Engineer: The target is large ribosomal subunit protein bL12 from Flavobacteriales: MIEKLAEQLVNLTVKQVNELAIFLKKEYGIKPETTSVKMENTSSQKEKTYEKEEKNFFNIILKSSGNSKLSVVKLVKEITGKGLKESKDLVDNIPSLLKESVNKKEAEDFKNRFEEIGAEVELK

The starting binder is a nanobody, numbered sequentially along its chain: QVQLVETGGGSVQAGDSLTLSCAASERISSFFTLGWYRQVPGKEREPVAALDPGTGTTNYADSVEGRFTISRDNAKNTMYLRMSSLKPEDTAVYYCAASYLDSRGRLYRYWGQGTQVTVSS

Modelled complex:
Amino acid sequence: MIEKLAEQLVNLTVKQVNELAIFLKKEYGIKPETTSVKMENTSSQKEKTYEKEEKNFFNIILKSSGNSKLSVVKLVKEITGKGLKESKDLVDNIPSLLKESVNKKEAEDFKNRFEEIGAEVELK
Amino acid sequence: QVQLVETGGGSVQAGDSLTLSCAASERISSFFTLGWYRQVPGKEREPVAALDPGTGTTNYADSVEGRFTISRDNAKNTMYLRMSSLKPEDTAVYYCAASYLDSRGRLYRYWGQGTQVTVSS
């Protein structure tokens, strides 16, 4: 019933939710929808990932510092190489560009590190 | 007004090396990103290499990875693109670029005039 299904969903870990989304997409054609995945590029990516040249240059944009502003400022300082004041200004004036023209692996690593401390990052 | 001036282009044979220089009218250490782009007539300008002057990290297009090296000399206000193992498909006009991020978060990009690189078989 719907109540049992809802109970199962709230008990899933983040990894299990990701696996379920991949399974639903693959087996039933159900596309997951999240607040961070409204970009047209995400939808077209699955059609073009195998057939076109991969994007090698990404910009990293801080969208939200979340609840751990001090931790985000420290990470911004580490990543940008800027001073503490400049890094705090970047966090205070979101959305802010943190890096330009980094490779895909580096961009995803930075995004994951920000998301681990509650920040929201967009790769463009 | 920022000025970027490319030099070092020319005609070479496949397998040769060539180094491009880009002199800046302002301190290159103060830019947000330094880069090289190239354009074949009738096609869009494409990124080739990028350098973060603050951290020293670099990035390259897949087609030039392992053959091209972006670098800079802050004392000379100059950035470089060392191109080795050149191929005919590397023939293009090469542009240096520098971006500046102002205090309001606006990104400005400055371009050089371009220098022709021609690689013959």
């Amino acid at each position: 019933m719907i109540e049992k299904l809802a109970e199962q969903l709230v008990n899933l870990t983040v990894k299990q939710v990701n696996e379920l989304a991949i399974f639903l997409k693959k087996e039933y054609g159900i596309k997951p929808e999240t607040t961070s995945v409204k970009m047209e590029n995400t939808s077209s990516q699955k059609e073009k990932t195998y057939e076109k040249e991969e994007k090698n240059f990404f910009n990293i944009i801080l969208k939200s510092s979340g609840n751990s502003k001090l931790s985000v400022v420290k990470l911004v300082k580490e990543i940008t190489g800027k001073g503490l004041k400049e890094s705090k200004d970047l966090v205070d004036n979101i959305p802010s560009l943190l890096k330009e023209s980094v490779n895909k692996k580096e961009a995803e690593d930075f995004k994951n590190r920000f998301e681990e401390i509650g920040a929201e990052v967009e790769l463009k | 007004q920022v000025q970027l001036v490319e030099t070092g282009g020319g005609s070479v044979q496949a397998g040769d090396s060539l180094t491009l220089s880009c002199a800046a009218s302002e301190r290159i250490s103060s830019f947000f990103t330094l880069g090289w782009y190239r354009q074949v007539p009738g096609k869009e300008r494409e990124p080739v290499a990028a350098l973060d002057p603050g951290t020293g990290t670099t990035n390259y297009a897949d087609s030039v990875e392992g053959r091209f090296t972006i670098s800079r000399d802050n004392a000379k206000n100059t950035m470089y693109l060392r191109m080795s193992s050149l191929k005919p498909e590397d023939t293009a006009v090469y542009y240096c670029a520098a971006s500046y991020l102002d205090s309001r978060g606006r990104l400005y990009r400055y371009w050089g005039q371009g220098t022709q690189v021609t690689v013959s078989s």

All structures and binding changes here are computed predictions, not measurements.

The first step is G54S, in the binder's CDR2. What happens?

Analyst: Predicted binding is essentially unchanged. Gly54 has no steady contact with the target, and the serine only grazes target Thr80, forming no hydrogen bond. The starting design remains the parent sequence.

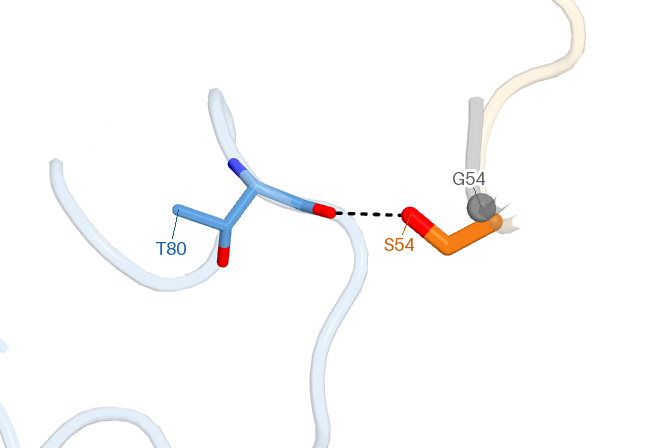
G54S beside target Thr80, with the old side chain gray, the new one orange and target residues blue. Throughout, dashed lines are the polar contacts of just the one model drawn; the text follows the consensus of the predictions, so the two can differ.

Engineer: What about S99R, in CDR3?

Analyst: It makes little difference to predicted binding. Binder Ser99 hydrogen-bonds to Glu100 on a target strand. Arginine turns that into a salt bridge and lies against target Leu97 and Glu100, but binder Phe32 loses its contact with Glu100. Gain and loss may cancel, and the serine stays.

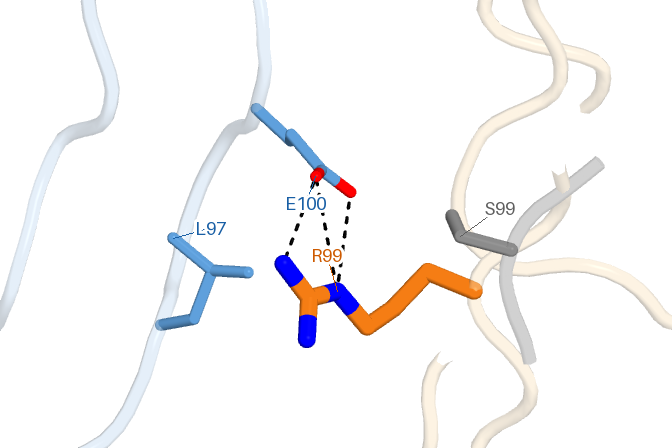
S99R with target Leu97 and Glu100.

Engineer: Back in CDR2, how does T55Y fare?

Analyst: Binding is predicted to stay about the same. Binder Thr55 brushes target Ile79, Thr80 and Lys99, while the longer tyrosine reaches the backbone of Glu78, in a target helix, and makes a hydrogen bond. That brings no clear benefit here, so it is not kept.

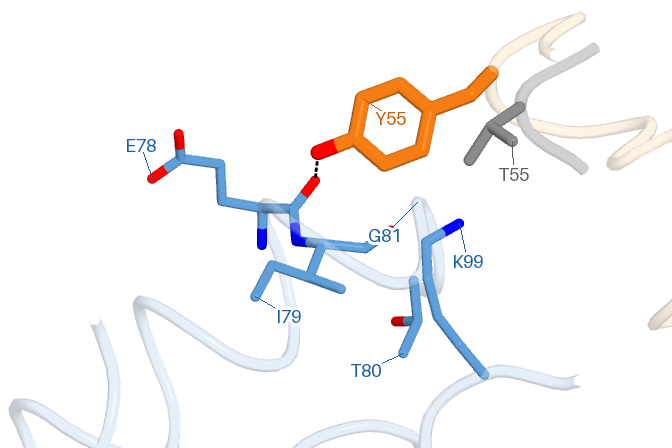
T55Y among target Glu78, Ile79, Thr80, Gly81 and Lys99.

Engineer: Suppose two CDR2 substitutions come together, P53V and G54S?

Analyst: The pair is predicted to improve binding. Neither proline nor valine at binder position 53 has a steady target contact, but Ser54 now hydrogen-bonds to the backbone of target Thr80. In CDR3, Gly105 gains a backbone-to-backbone hydrogen bond with target Leu97, while Leu107 loses contact with that residue.

Since G54S alone was neutral, removing the rigid proline may let the loop position the serine, though valine's effect on its own is unknown. Both substitutions enter the parent sequence.

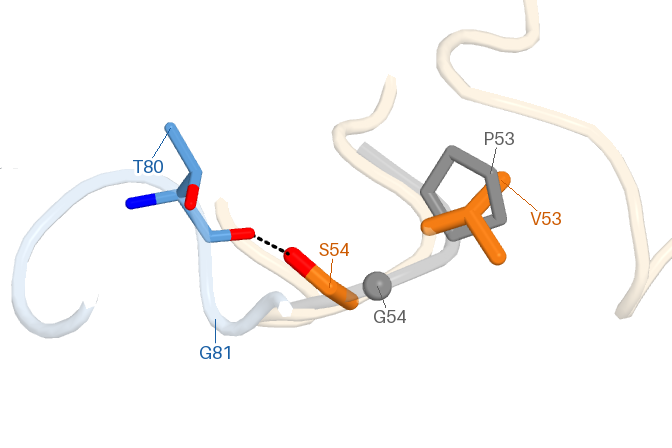
P53V and G54S near target Thr80 and Gly81.

Engineer: What do R104D and R106K do together in CDR3?

Analyst: They are predicted to impair binding. Binder Arg104 lightly touches target Asn93, Pro95 and Ser96, and Arg106 hydrogen-bonds to the backbone of Pro95. Neither replacement holds a steady contact. The binder shifts, restoring the Leu107 contact with target Leu97 but breaking the Gly105 backbone bond. The arginines may help seat this loop, but neither substitution can be blamed separately. Both are dropped.

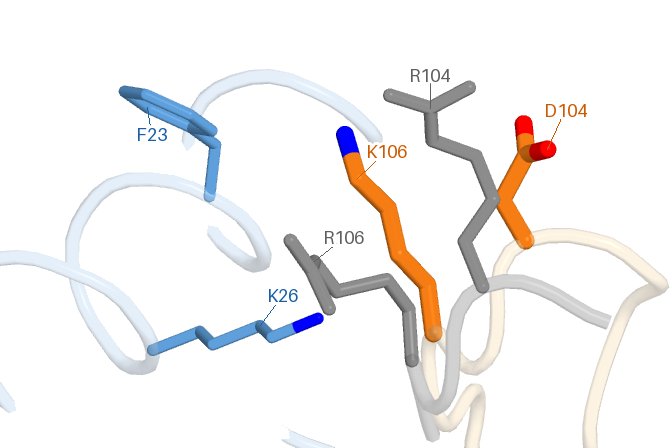
R104D and R106K, with target Phe23 and Lys26 drawn.

Engineer: How does S99R behave in the current parent sequence?

Analyst: Here it is predicted to impair binding severely. Binder Ser99 still hydrogen-bonds to target Glu100, but the arginine variant yields no reliable binding arrangement, so there are no new contacts to interpret. Arginine was tolerated in the starting design, which suggests that room for it depends on how the surrounding loops sit. The serine is retained.

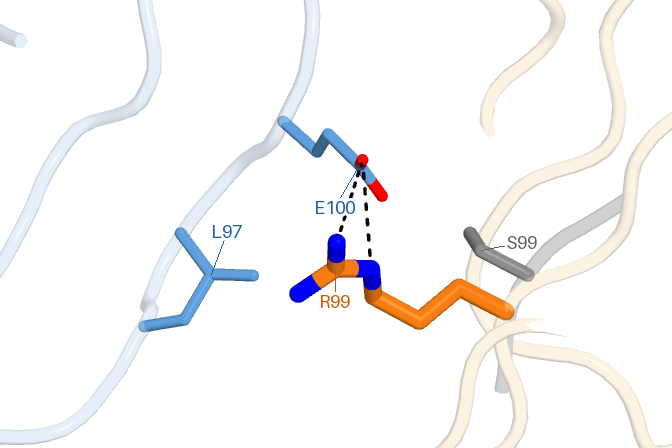
S99R alongside target Leu97 and Glu100.

Engineer: D52S removes a negative charge from CDR2. What follows?

Analyst: Predicted binding holds about level. The salt bridge from binder Asp52 to target Lys99 becomes a hydrogen bond from serine, and binder Thr55 also bonds to that lysine. Binder Phe32 gains contacts with target Thr80 and Leu98, while Ser54 loses its bond to Thr80. Neutral polar partners apparently can serve Lys99 too, but Asp52 stays.

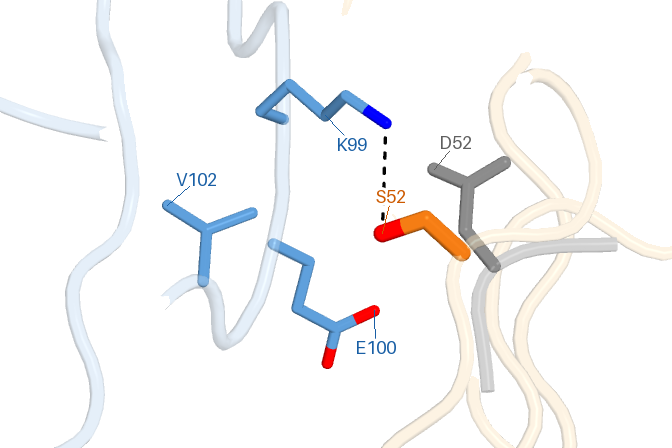
D52S with target Lys99, Glu100 and Val102.

Engineer: And F32V in CDR1, combined with L107I in CDR3?

Analyst: The net effect on predicted binding is negligible, although the binder repositions. Its Phe32 rests against target Lys82, Leu97, Lys99 and Glu100, whereas the smaller valine only skims Lys82 and Leu98. At binder position 107, isoleucine trades leucine's contact with Glu100 for hydrophobic contacts with target Leu90, Leu97 and Leu98.

Binder Ser30, Thr33 and Tyr37 gain hydrogen bonds to target Lys82, the Glu100 backbone and Ser101, respectively. The earlier bonds from Thr33, Ser54 and Ser99 disappear. This looks like an even exchange, and neither substitution is kept.

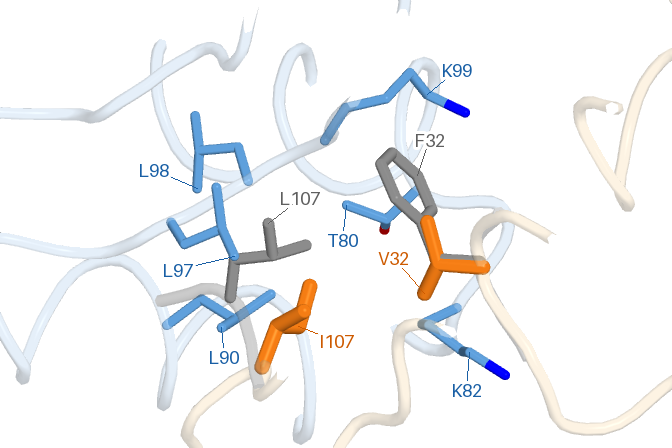
F32V and L107I among target Thr80, Lys82, Leu90, Leu97, Leu98 and Lys99.

Engineer: What comes of N59Y, in CDR2?

Analyst: It is predicted to impair binding greatly. Binder Asn59 hydrogen-bonds to target Asn56 and to the backbones of Asn56 and Ser101, and sits against Phe57 and Asn103. With tyrosine, no dependable complex emerges. A compact amide can both donate and accept hydrogen bonds at close range, and a bulky ring probably cannot fit that network. Asn59 remains.

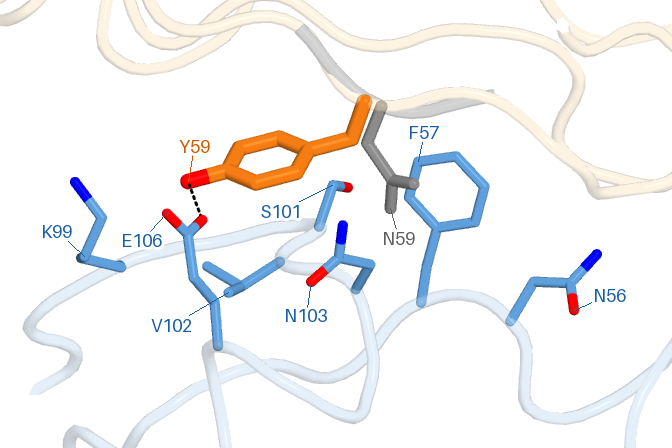
N59Y near target Asn56, Phe57, Ser101, Val102 and Asn103.

Engineer: This step removes a CDR3 side chain with S99G. What is the result?

Analyst: The substitution is predicted to impair binding. Glycine loses the serine's hydrogen bond to target Glu100 and makes no steady contact, although binder Leu107 regains its contact with target Leu97. Taken with the arginine results, this suggests that serine offers a useful hydrogen-bond donor without demanding much space. The parent sequence keeps it.

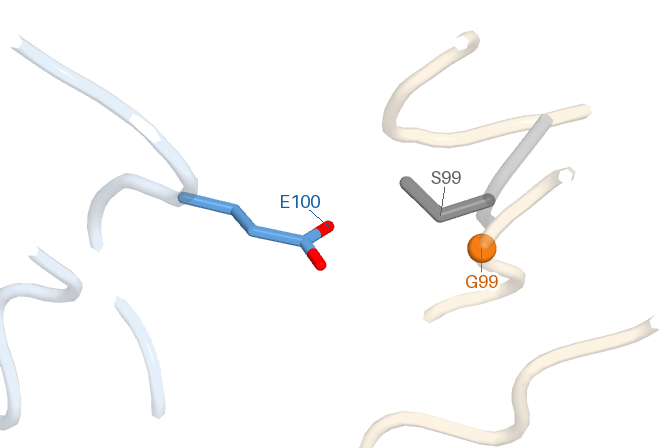
S99G opposite target Glu100.

Engineer: How about A50P, at the start of CDR2?

Analyst: A large impairment of binding is predicted. Binder Ala50 nestles against Phe57 in a target loop, and the proline variant has no trustworthy placement on the target. Proline restricts the backbone and lacks an amide hydrogen, so it may distort the binder surface that receives Phe57. The alanine stays.

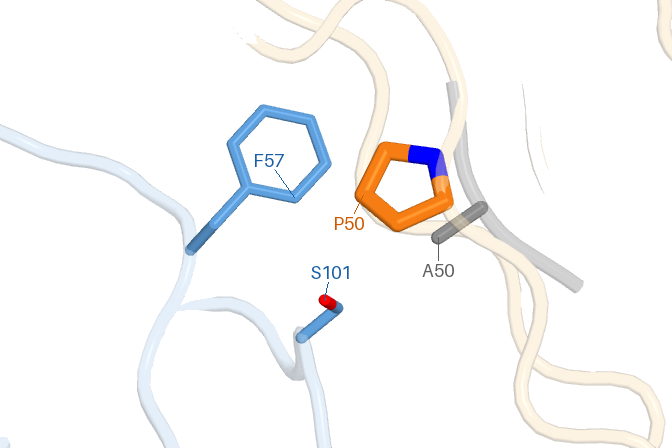
A50P overlaid on the parent sequence's complex, with target Phe57 and Ser101.

Engineer: What does L101Y do in CDR3?

Analyst: It is predicted to impair binding sharply. Binder Leu101 fits against target Lys82, Leu90 and Leu97, while tyrosine keeps only Leu97. The binder moves, and Ser54 loses its bond to target Thr80, though Leu107 picks up Leu97. This largely nonpolar patch seems to suit a branched aliphatic side chain better than a long, flat ring with a hydroxyl. Leucine is retained.

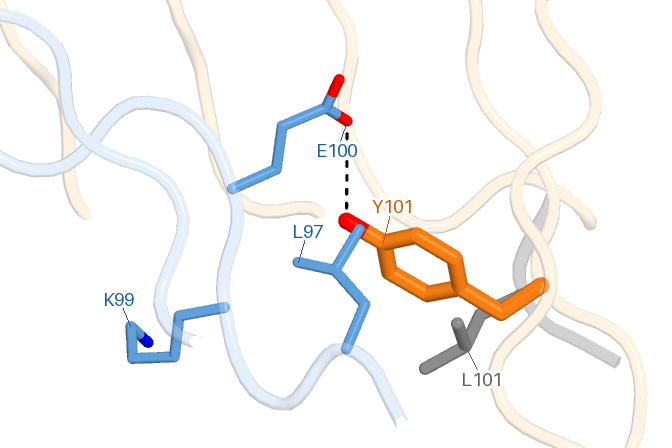
L101Y with target Leu97, Lys99 and Glu100.

Engineer: And T55Y, now with Val53 and Ser54 beside it?

Analyst: In this setting it is predicted to improve binding. Binder Thr55 makes only glancing contact with target Lys99. Tyrosine again hydrogen-bonds to the Glu78 backbone, but now it also rests on target Gly81, and binder Phe32 gains contact with target Leu98. Glycine leaves its backbone exposed to a ring, and the altered CDR2 may place the tyrosine to use that surface. T55Y joins the parent sequence.

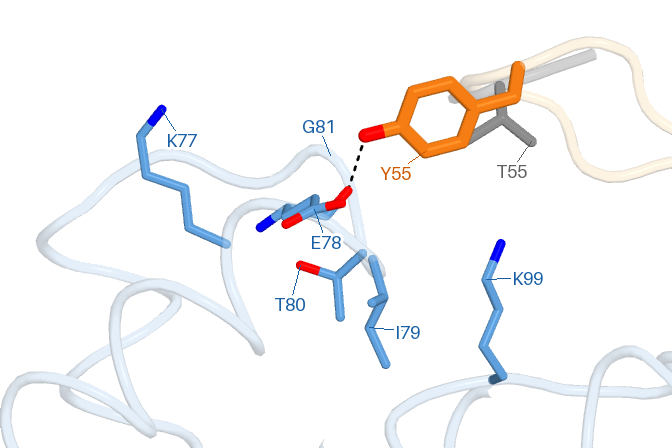
T55Y beside the target stretch from Lys77 to Gly81, and Lys99.

Engineer: What is the effect of Y100T, in CDR3?

Analyst: The prediction is that it improves binding, so it is carried forward. Neither tyrosine nor threonine at binder position 100 touches the target steadily, and the contacts do not explain the gain. An effect on loop shape between binder Ser99 and Leu101 is possible, but speculative.

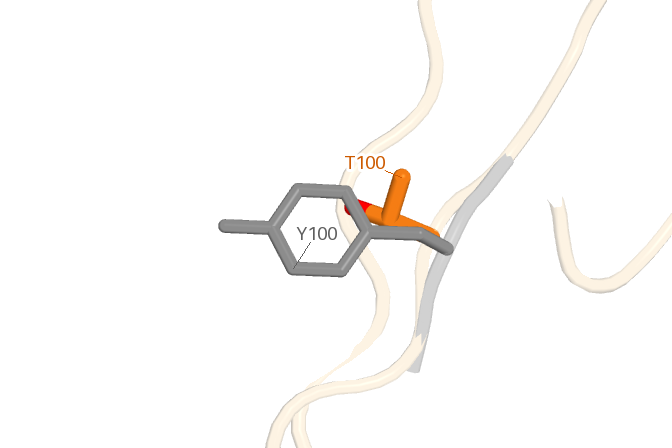
Y100T, with no target residue close enough to be drawn.

Engineer: With Thr100 next door, how does L101Y fare?

Analyst: It is again predicted to impair binding heavily. Of the leucine's partners, target Lys82, Leu90 and Leu97, tyrosine retains only Leu90. Target Leu97 also loses its contact with binder Phe32 and its backbone bond with Gly105, and binder Asp62 comes near the like-charged target Glu54. In both backgrounds the ring seems unable to span the patch, so Leu101 stays.

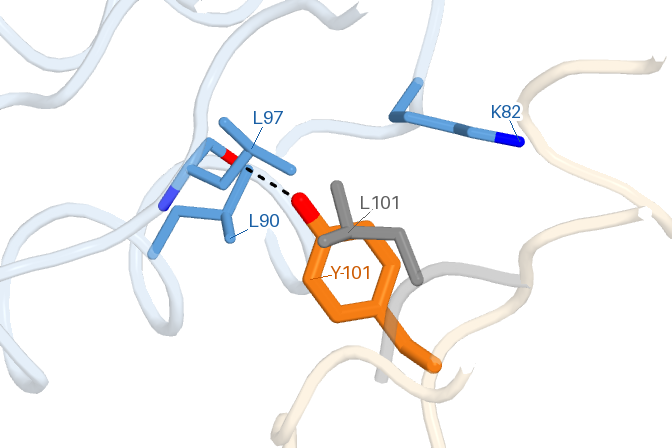
L101Y against target Lys82, Leu90 and Leu97.

Engineer: What happens with S30P, in CDR1?

Analyst: Proline here is predicted to impair binding markedly. Binder Ser30 has no steady target contact, yet the variant gives no credible complex. Lost contacts cannot account for that, but proline might bend the loop that presents binder Phe32 and Thr33. It is not adopted.

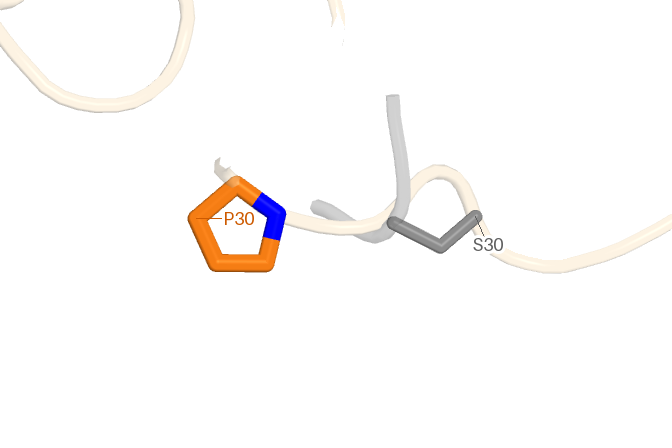
S30P overlaid on the parent sequence's complex, with no target residue near enough to show.

Engineer: S54G restores the original CDR2 residue. What does that do?

Analyst: The reversal is predicted to impair binding substantially. The serine's hydrogen bond to the backbone of target Thr80 gives way to a faint touch, although binder Tyr55 gains contact with target Ile79. This isolates Ser54 as important in this background, and it stays. Earlier variants lost that bond without a net cost, so serine may also help by making the loop less flexible.

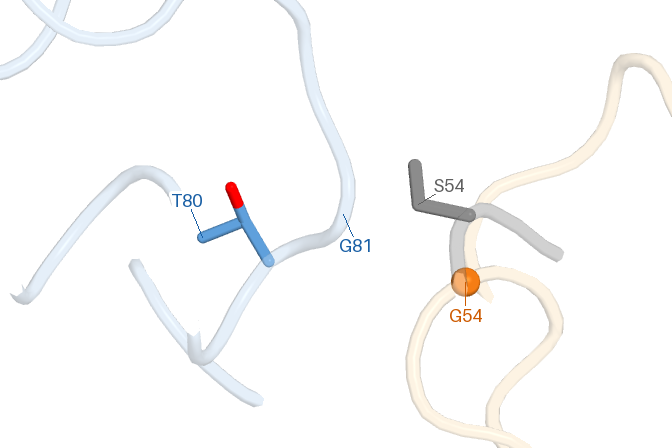
S54G next to target Thr80 and Gly81.

Engineer: What about G105M, in CDR3?

Analyst: It is predicted to impair binding by a wide margin. Binder Gly105 makes a backbone hydrogen bond with target Leu97. Methionine instead lies against target Asp89, Leu90 and Asn93, while binder Leu101 loses target Lys82 and Arg104 loses Asn93. Having no side chain probably lets the loop approach the target strand closely, so the glycine is kept.

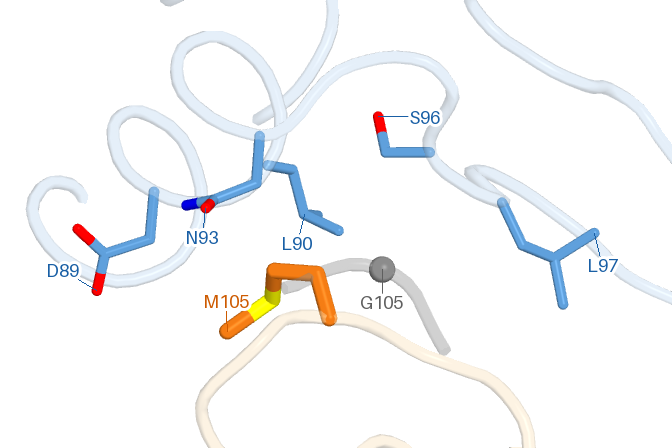
G105M among target Asp89, Leu90, Asn93, Ser96 and Leu97.

Engineer: Which design is best overall?

Analyst: The one carrying P53V, G54S, T55Y and Y100T. Its modelled interface is confident, and together the substitutions are predicted to improve binding greatly over the start.

Its sequence is: QVQLVETGGGSVQAGDSLTLSCAASERISSFFTLGWYRQVPGKEREPVAALDVSYGTTNYADSVEGRFTISRDNAKNTMYLRMSSLKPEDTAVYYCAASTLDSRGRLYRYWGQGTQVTVSS

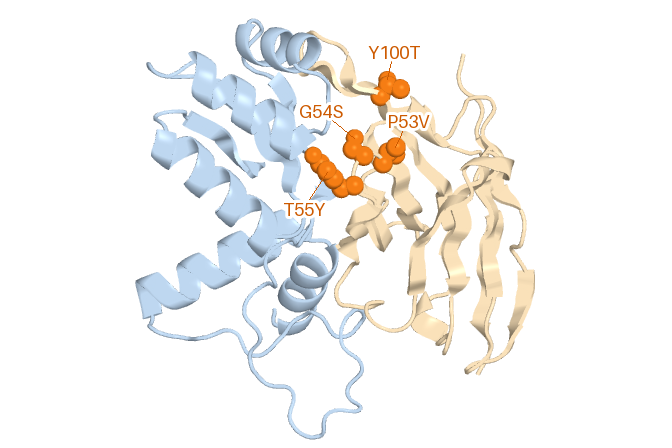
The final complex, with the target pale blue, the binder pale orange and the side chains that differ from the start as orange spheres.

Engineer: So what does this target want from a binder?

Analyst: The predictions favor close coverage of the target strand from Leu97 to Ser101. Binder Phe32 lies along it, Leu101 bridges target Lys82, Leu90 and Leu97, and Gly105 bonds to the Leu97 backbone. Target Glu100 takes hydrogen bonds from binder Thr33 and Ser99 and a salt bridge from Arg109. Target Lys99 accepts an acidic or neutral polar partner at binder position 52.

On one flank, target Phe57 rests on binder Pro47, Ala50 and Ala61, with the compact amide of Asn59 bonding to nearby target backbone. On the other, the target's helix end from Glu78 to Gly81 favors binder Ser54 and Tyr55, with Val53 alongside. Threonine is preferred to tyrosine at binder position 100, despite making no steady contact.

In the binder, the predictions argue against proline at 30 or 50, tyrosine at 59 or 101, methionine at 105, and replacing Arg104 and Arg106 together with aspartate and lysine. Once CDR2 is reshaped, they also disfavor glycine at 54 and either glycine or arginine at 99.